Designing a minibinder against a UspA-related protein

The binder covers a surface where the target's C-terminal strand runs between helices, offering both backbone for strand pairing and hydrophobic side chains for packing. The target is a universal stress protein UspA-related nucleotide-binding protein from Betaproteobacteria. Every structure and outcome here is computed, not measured.

Target: MKILLPVDGSKSALNAAKYVAKLTKQLSSKCTVTLISVHDDIGLSHVKQFVANSVIDDYLREVSEKELKGAQKVLDTAGVKHSMVIKRGNIANEIIALANKEKFDLIVMGSKGRSGILDAIMGSVAQRVGNTAKQAVLLIK

Starting binder: MKKRIKARQKVDDEEDDVEFELLANEKYMSKEEVIKLLKTFHEVHNGGKDDENMEFEIEEEEV

The 63-residue binder pairs its second strand with target V137 and L139, while its helix lies against target Y19, K22, L23 and Q26. Each mutant is made from, and compared with, the best design so far, called the incumbent.

1. With M29→L and F41→N in place, predicted binding falls. In the incumbent, loop residue M29 rests on target A136, and F41 in the helix packs against target L23, L106 and L138. The mutant has no reliable pose. A small polar asparagine probably suits that hydrophobic patch poorly, though either replacement could be responsible.

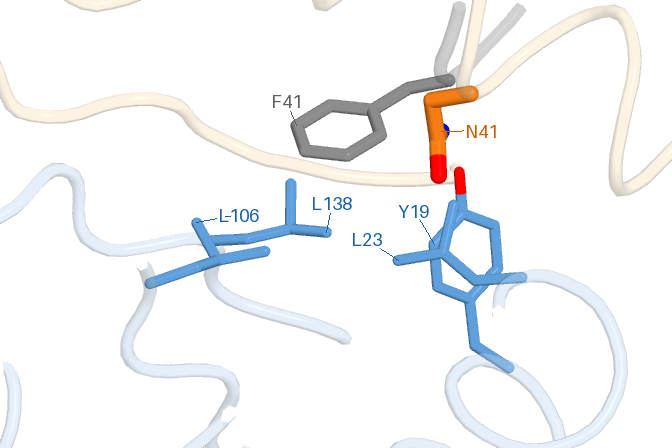
F41→N overlaid on the earlier pose near target Y19, L23, L106 and L138, with the old side chain gray, the new one orange and target residues blue. In every panel, a dashed line is a polar contact in that particular model; a bond that most other predictions lack is treated as absent in the text.

2. Against the incumbent, K2→I, L23→I and T40→E are predicted to leave binding about unchanged. On the second strand, I23 keeps leucine's packing on target G130 and L139 and its backbone bond to V137. I2 gives up a faint contact with target N131, E40 grazes target L27, and binder R4 shifts its hydrogen bond from target N131 to the A133 backbone. The starting design stays.

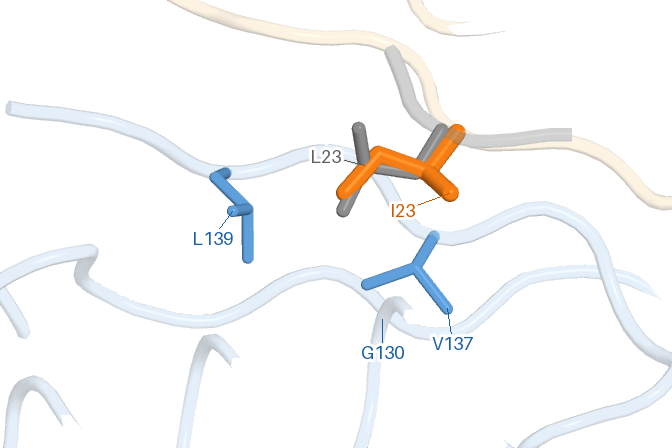
L23→I beside target G130, V137 and L139.

3. E15→D, F20→R and Y28→H versus the incumbent: weaker in the prediction. Loop residue E15 has no steady contact, whereas F20 packs on target L138 and Y28 on target K134. The mutant's placement is uncertain. A charged arginine facing a leucine is a plausible cause, but it is not tested alone.

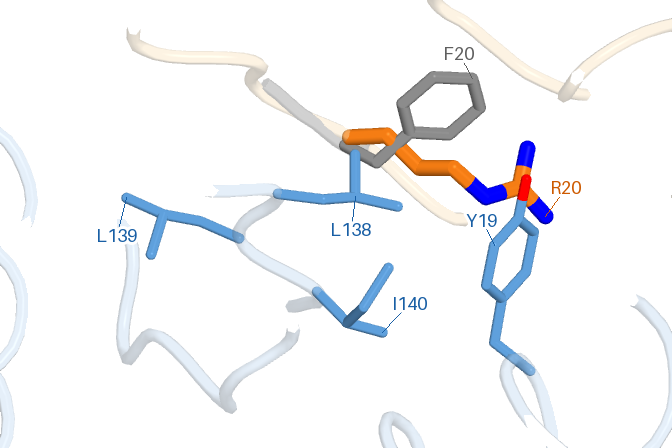
F20→R near target Y19, L138, L139 and I140.

4. Against the incumbent, the L22→R, L23→Y, H45→V mutant loses heavily on predicted affinity. The two binder leucines cover target L138, G130 and L139, and H45 in the helix rests on target Y19. No dependable pose emerges. Adding charge and bulk in the middle of the paired strand may disturb its fit, while valine offers less reach than histidine.

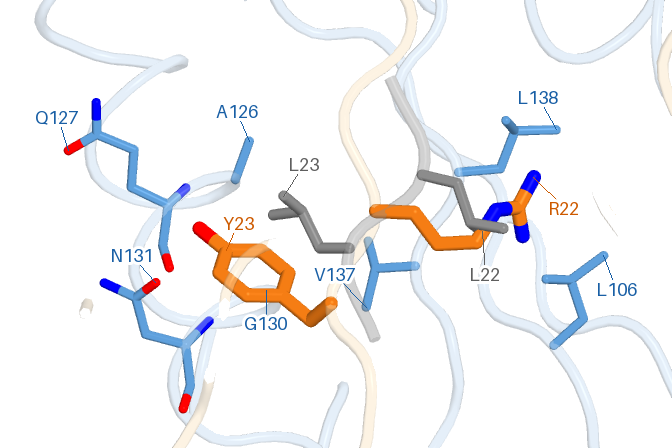
L23→Y and L22→R overlaid on the earlier pose near target G130, V137 and L138.

5. The predicted affinity of the K2→L, L23→Q, Y28→H mutant comes out about even with the incumbent's. Q23 loses the packing on target G130 but keeps L139 and the backbone bond to V137, so this position can take a polar residue. L2 has no steady contact. H28 still lies on target K134, which suggests it was not the main trouble in mutant 3.

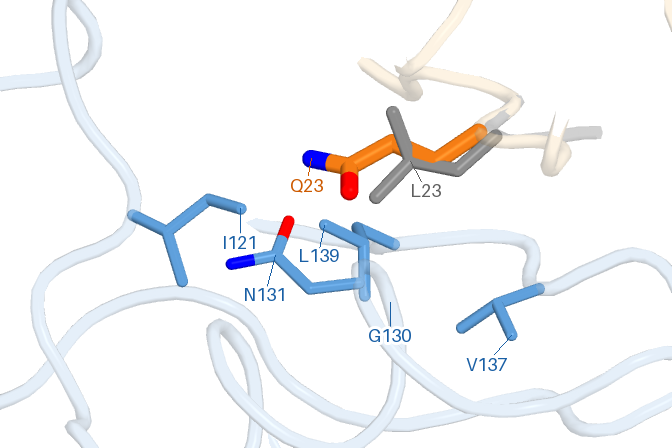
L23→Q near target G130, V137 and L139.

6. Applied to this binder, D13→H and M29→A are predicted to be detrimental to binding. Loop residue D13 has no steady target contact, while M29 packs on target A136. The mutant cannot be placed with confidence. Alanine may be too short here, and both mutants lacking M29 fare worse, but each carries another replacement too.

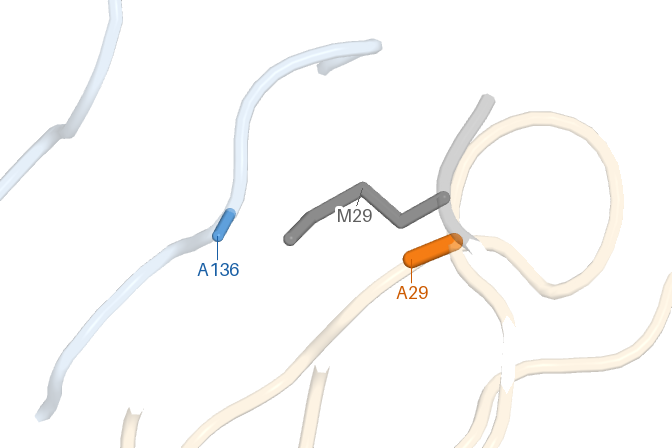
M29→A near target A136.

7. With F20→W and T40→V in place, modelled binding stays roughly level. The larger ring of W20 keeps target L138 and adds Y19. V40 packs on target L27, where threonine had no steady contact, and binder N25 bonds to the target N131 backbone. These additions bring no clear benefit, so the starting design remains the incumbent.

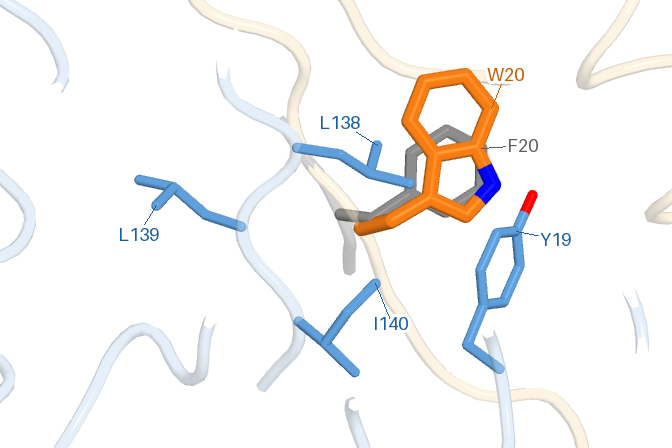
F20→W beside target Y19, L138, L139 and I140.

8. Against the incumbent, F20→M and F41→L are predicted to make a better binder. Where phenylalanine met only target L138, M20 reaches Y19, L138 and I140. L41 keeps the packing on target L23, L106 and L138 and the backbone bond to Y19. Methionine's flexible chain may follow this hydrophobic surface better than a rigid ring, although the two replacements are not separated. Both are carried forward.

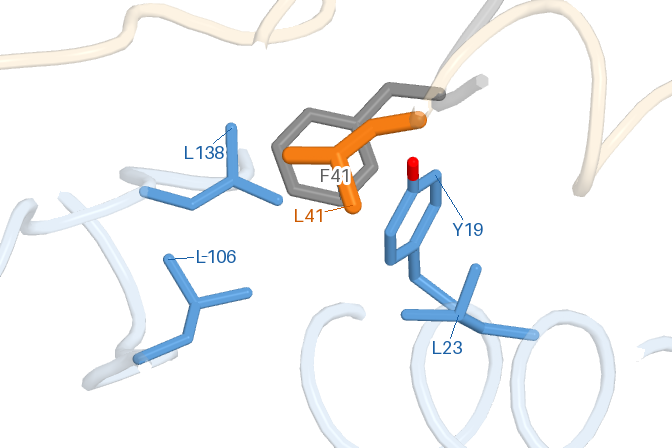
F41→L among target Y19, L23, L106 and L138.

9. R4→V, K6→R and N25→R versus the incumbent: stronger in the prediction. On the first strand, V4 packs on target N131 in place of arginine's hydrogen bond, and R6 bonds to target Q127, where lysine had no steady contact. R25 trades a bond to the target N131 backbone for one to the T132 backbone and packs on both residues. Binder K2 picks up the N131 backbone, and binder A24 meets target A136. Long hydrogen-bond donors seem to suit this polar helix end. All three replacements are kept.

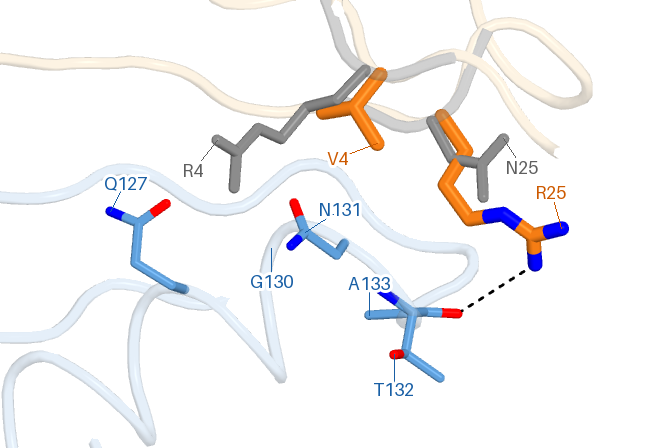
N25→R and R4→V near target Q127, N131 and T132.

10. Against the incumbent, the E19→R, L22→S, L38→I mutant loses by a wide margin on predicted affinity. Binder E19 forms a salt bridge and a backbone bond with target K141, binder L22 packs on target A136 and L138, and L38 in the helix only brushes L138. The new pose is unreliable. Arginine could repel the lysine, and serine removes hydrophobic cover, so either might contribute.

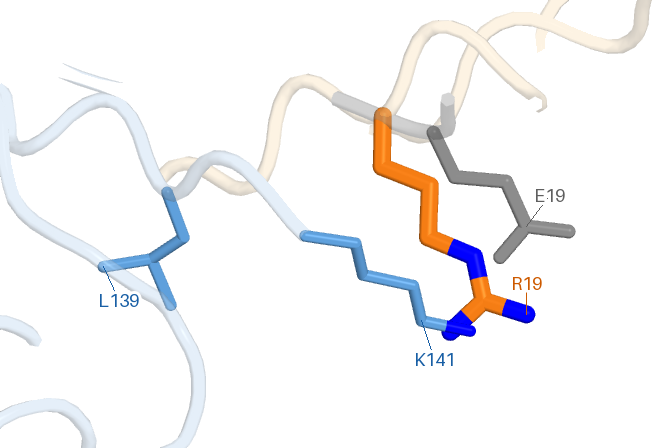
E19→R overlaid on the earlier pose near target L139 and K141.

11. The predicted affinity of the L22→H, L38→A, H45→Y mutant comes out far behind the incumbent's. The replacements alter the cover over target A136 and L138 and the helix contact with target Y19 and K22, and no trustworthy pose results. Binder L22 has again given way to something more polar, which suggests it matters, although positions 38 and 45 also recur in these losses.

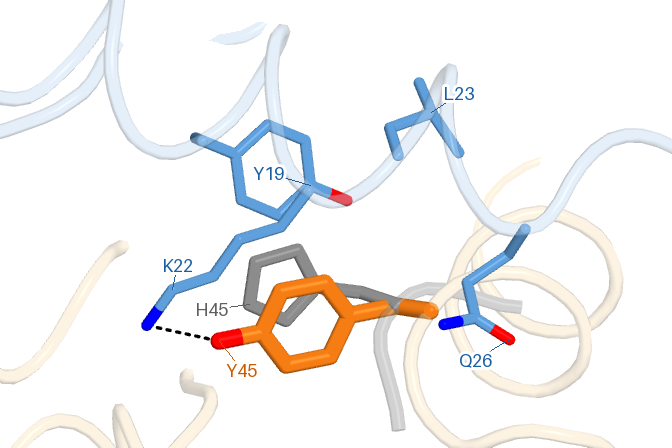
H45→Y near target Y19, K22, L23 and Q26.

12. Applied to this binder, E26→K, L37→R and L41→F are predicted to be beneficial for binding. Loop position 26 has no steady contact before or after, and position 37 still just grazes target A136. The restored F41 packs on target Y19 and L138 as well as the L23 and L106 that leucine covers in the incumbent. Binder M20 regains target L138, V44 packs on target Y19, and H45 makes a backbone bond with target K22, though K2 loses its bond. The larger ring plausibly seats the helix better. This mutant becomes the incumbent.

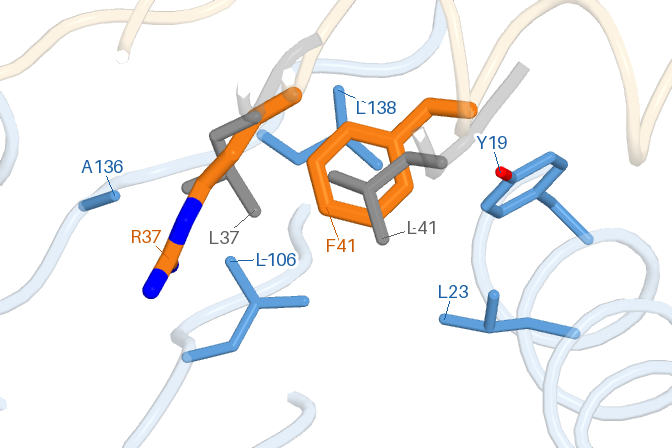
L41→F and L37→R near target Y19, L23, L106, A136 and L138.

13. With Y28→K and K31→E in place, predicted binding falls sharply. Y28 lies on target K134, while K31 in the helix has no steady target contact. The mutant has no convincing placement. Swapping a ring for a positive charge beside a lysine could be unfavorable, but the charge reversal at 31 may also matter.

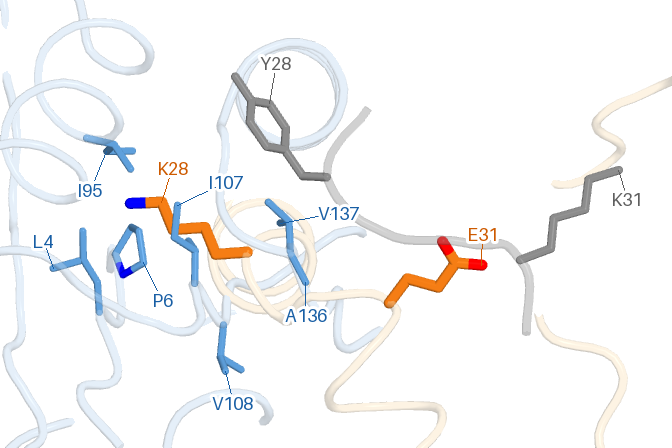
Y28→K and K31→E overlaid on the earlier pose near target A136 and V137.

14. Against the incumbent, K2→Y, M20→I and F41→V are predicted to make a much poorer binder. Y2 improves on lysine's faint contact, packing on target N131 and bonding to its backbone. However, I20 loses target I140, V41 loses target L23 and L106, and binder H45 loses its bond to target K22. Both branched side chains are hydrophobic, so the likely problem is their shorter reach.

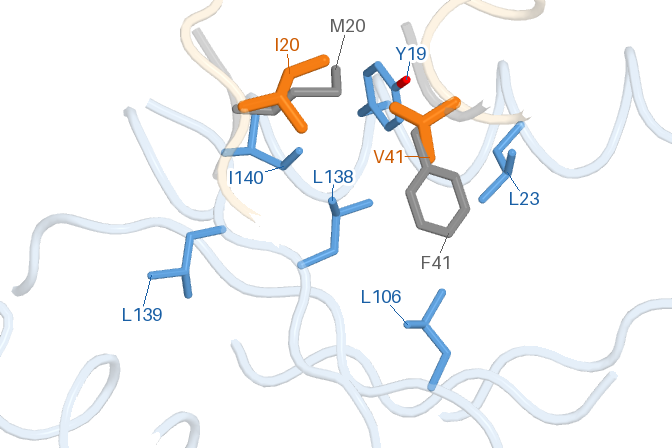
F41→V and M20→I near target Y19, L23, L106, L138 and I140.

15. D12→L and L23→I versus the incumbent: stronger in the prediction. Loop position 12 has no steady target contact either way, and I23 repeats leucine's contacts with target G130, V137 and L139. The contacts do not explain the gain. Isoleucine generally favors strands, but it also appears in mutant 2, which only ties. Both replacements are carried forward.

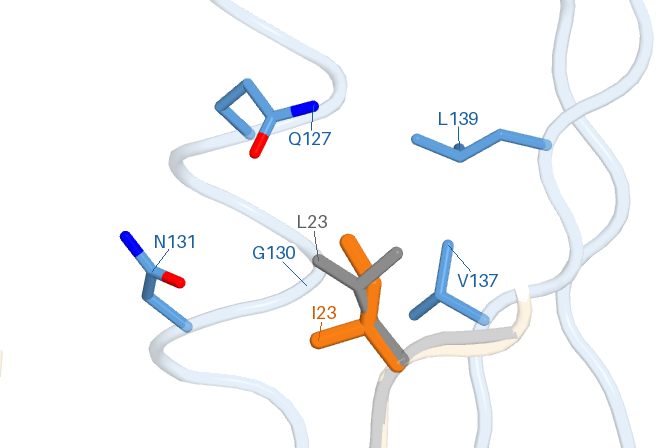
L23→I near target G130, V137 and L139.

16. Against the incumbent, the E57→S, I58→V mutant roughly ties on predicted affinity. Both positions lie on the binder's third strand and have no steady target contact before or after, which probably explains the small effect. Neither replacement is kept.

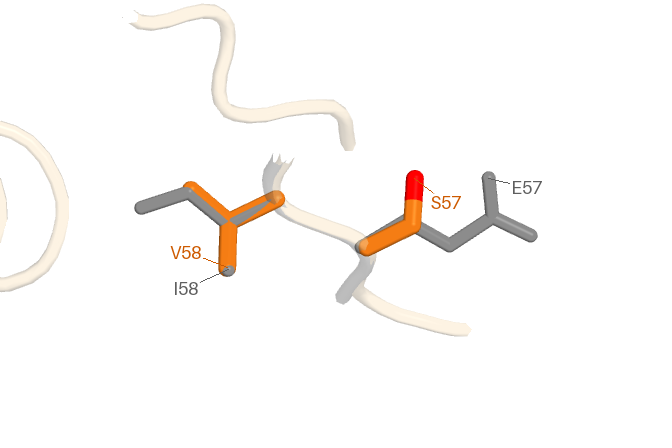
E57→S and I58→V, with no target residue close enough to be drawn.

17. The predicted affinity of the E19→Q, Y28→W mutant comes out about even with the incumbent's. Q19 retains the backbone bond to target K141, and W28 packs on target K134 as tyrosine does. Binder D17 loses its salt bridge to K141, but E14 forms one, and D16 bonds with target K112 and K141. Nearby acids seem able to share this role. The incumbent stays.

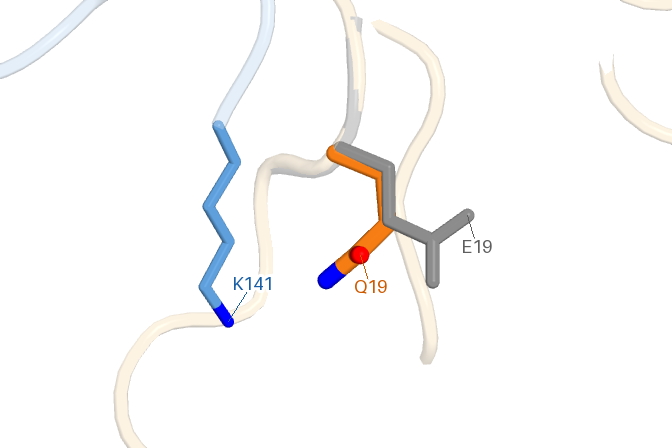
E19→Q beside target K141.

18. Applied to this binder, E19→D, M20→F and L38→R are predicted to be highly detrimental to binding. In the incumbent, these positions pair with target K141, cover target Y19, L138 and I140, and brush target L138, respectively. The mutant's pose is unresolved. The starting design accommodates F20, so arginine near the hydrophobic patch or aspartate's poor fit to strands may be involved.

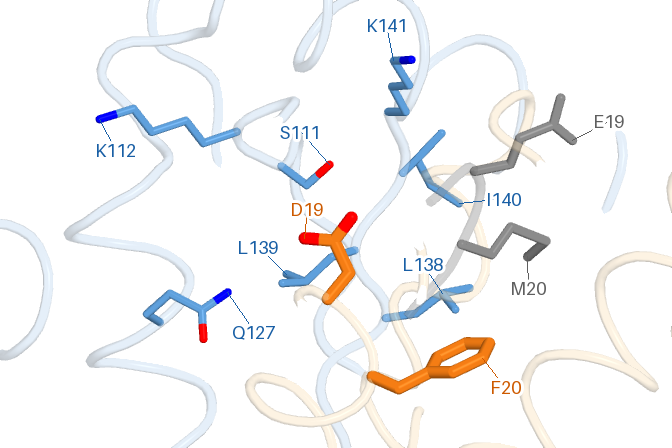
M20→F and E19→D overlaid on the earlier pose near target L138, I140 and K141.

The best design overall is mutant 15, with a confidently modelled interface and predicted binding far better than the start's. It carries R4→V, K6→R, D12→L, F20→M, L23→I, N25→R, E26→K and L37→R.

Final binder: MKKVIRARQKVLDEEDDVEMELIARKKYMSKEEVIKRLKTFHEVHNGGKDDENMEFEIEEEEV

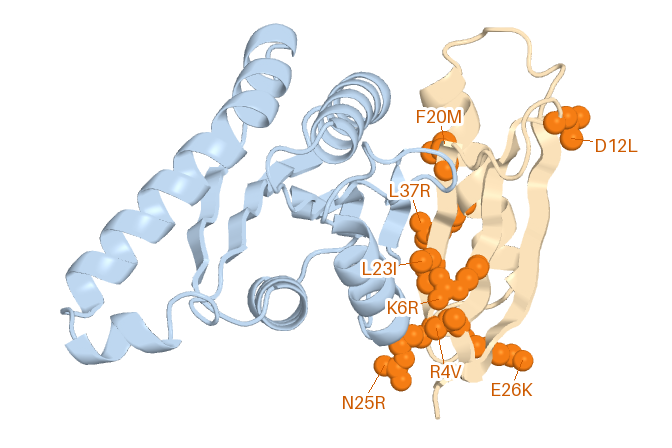
The final complex, with the target pale blue, the binder pale orange and side chains that differ from the start as orange spheres.

The predictions favor a binder whose positions 19, 21 and 23 pair through their backbones with target K141, L139 and V137. Hydrophobic side chains with enough reach accompany that pairing: methionine at 20 for target Y19, L138 and I140, leucine at 22 for L138, and phenylalanine at 41 for Y19, L23, L106 and L138. Binder V44 and H45 extend the cover along the target's Y19 helix, and position 23 accepts isoleucine, leucine or glutamine.

Around the edges, the predictions favor arginines at 6 and 25 facing target Q127, N131 and T132, a ring at 28 against target K134, and an acidic residue near target K141. They disfavor designs with polar or charged residues at 22, small ones at 41, arginine at 19 or 20, lysine at 28, or replacements of M29 or L38. Every mutant combines several replacements, so each of these preferences is an inference.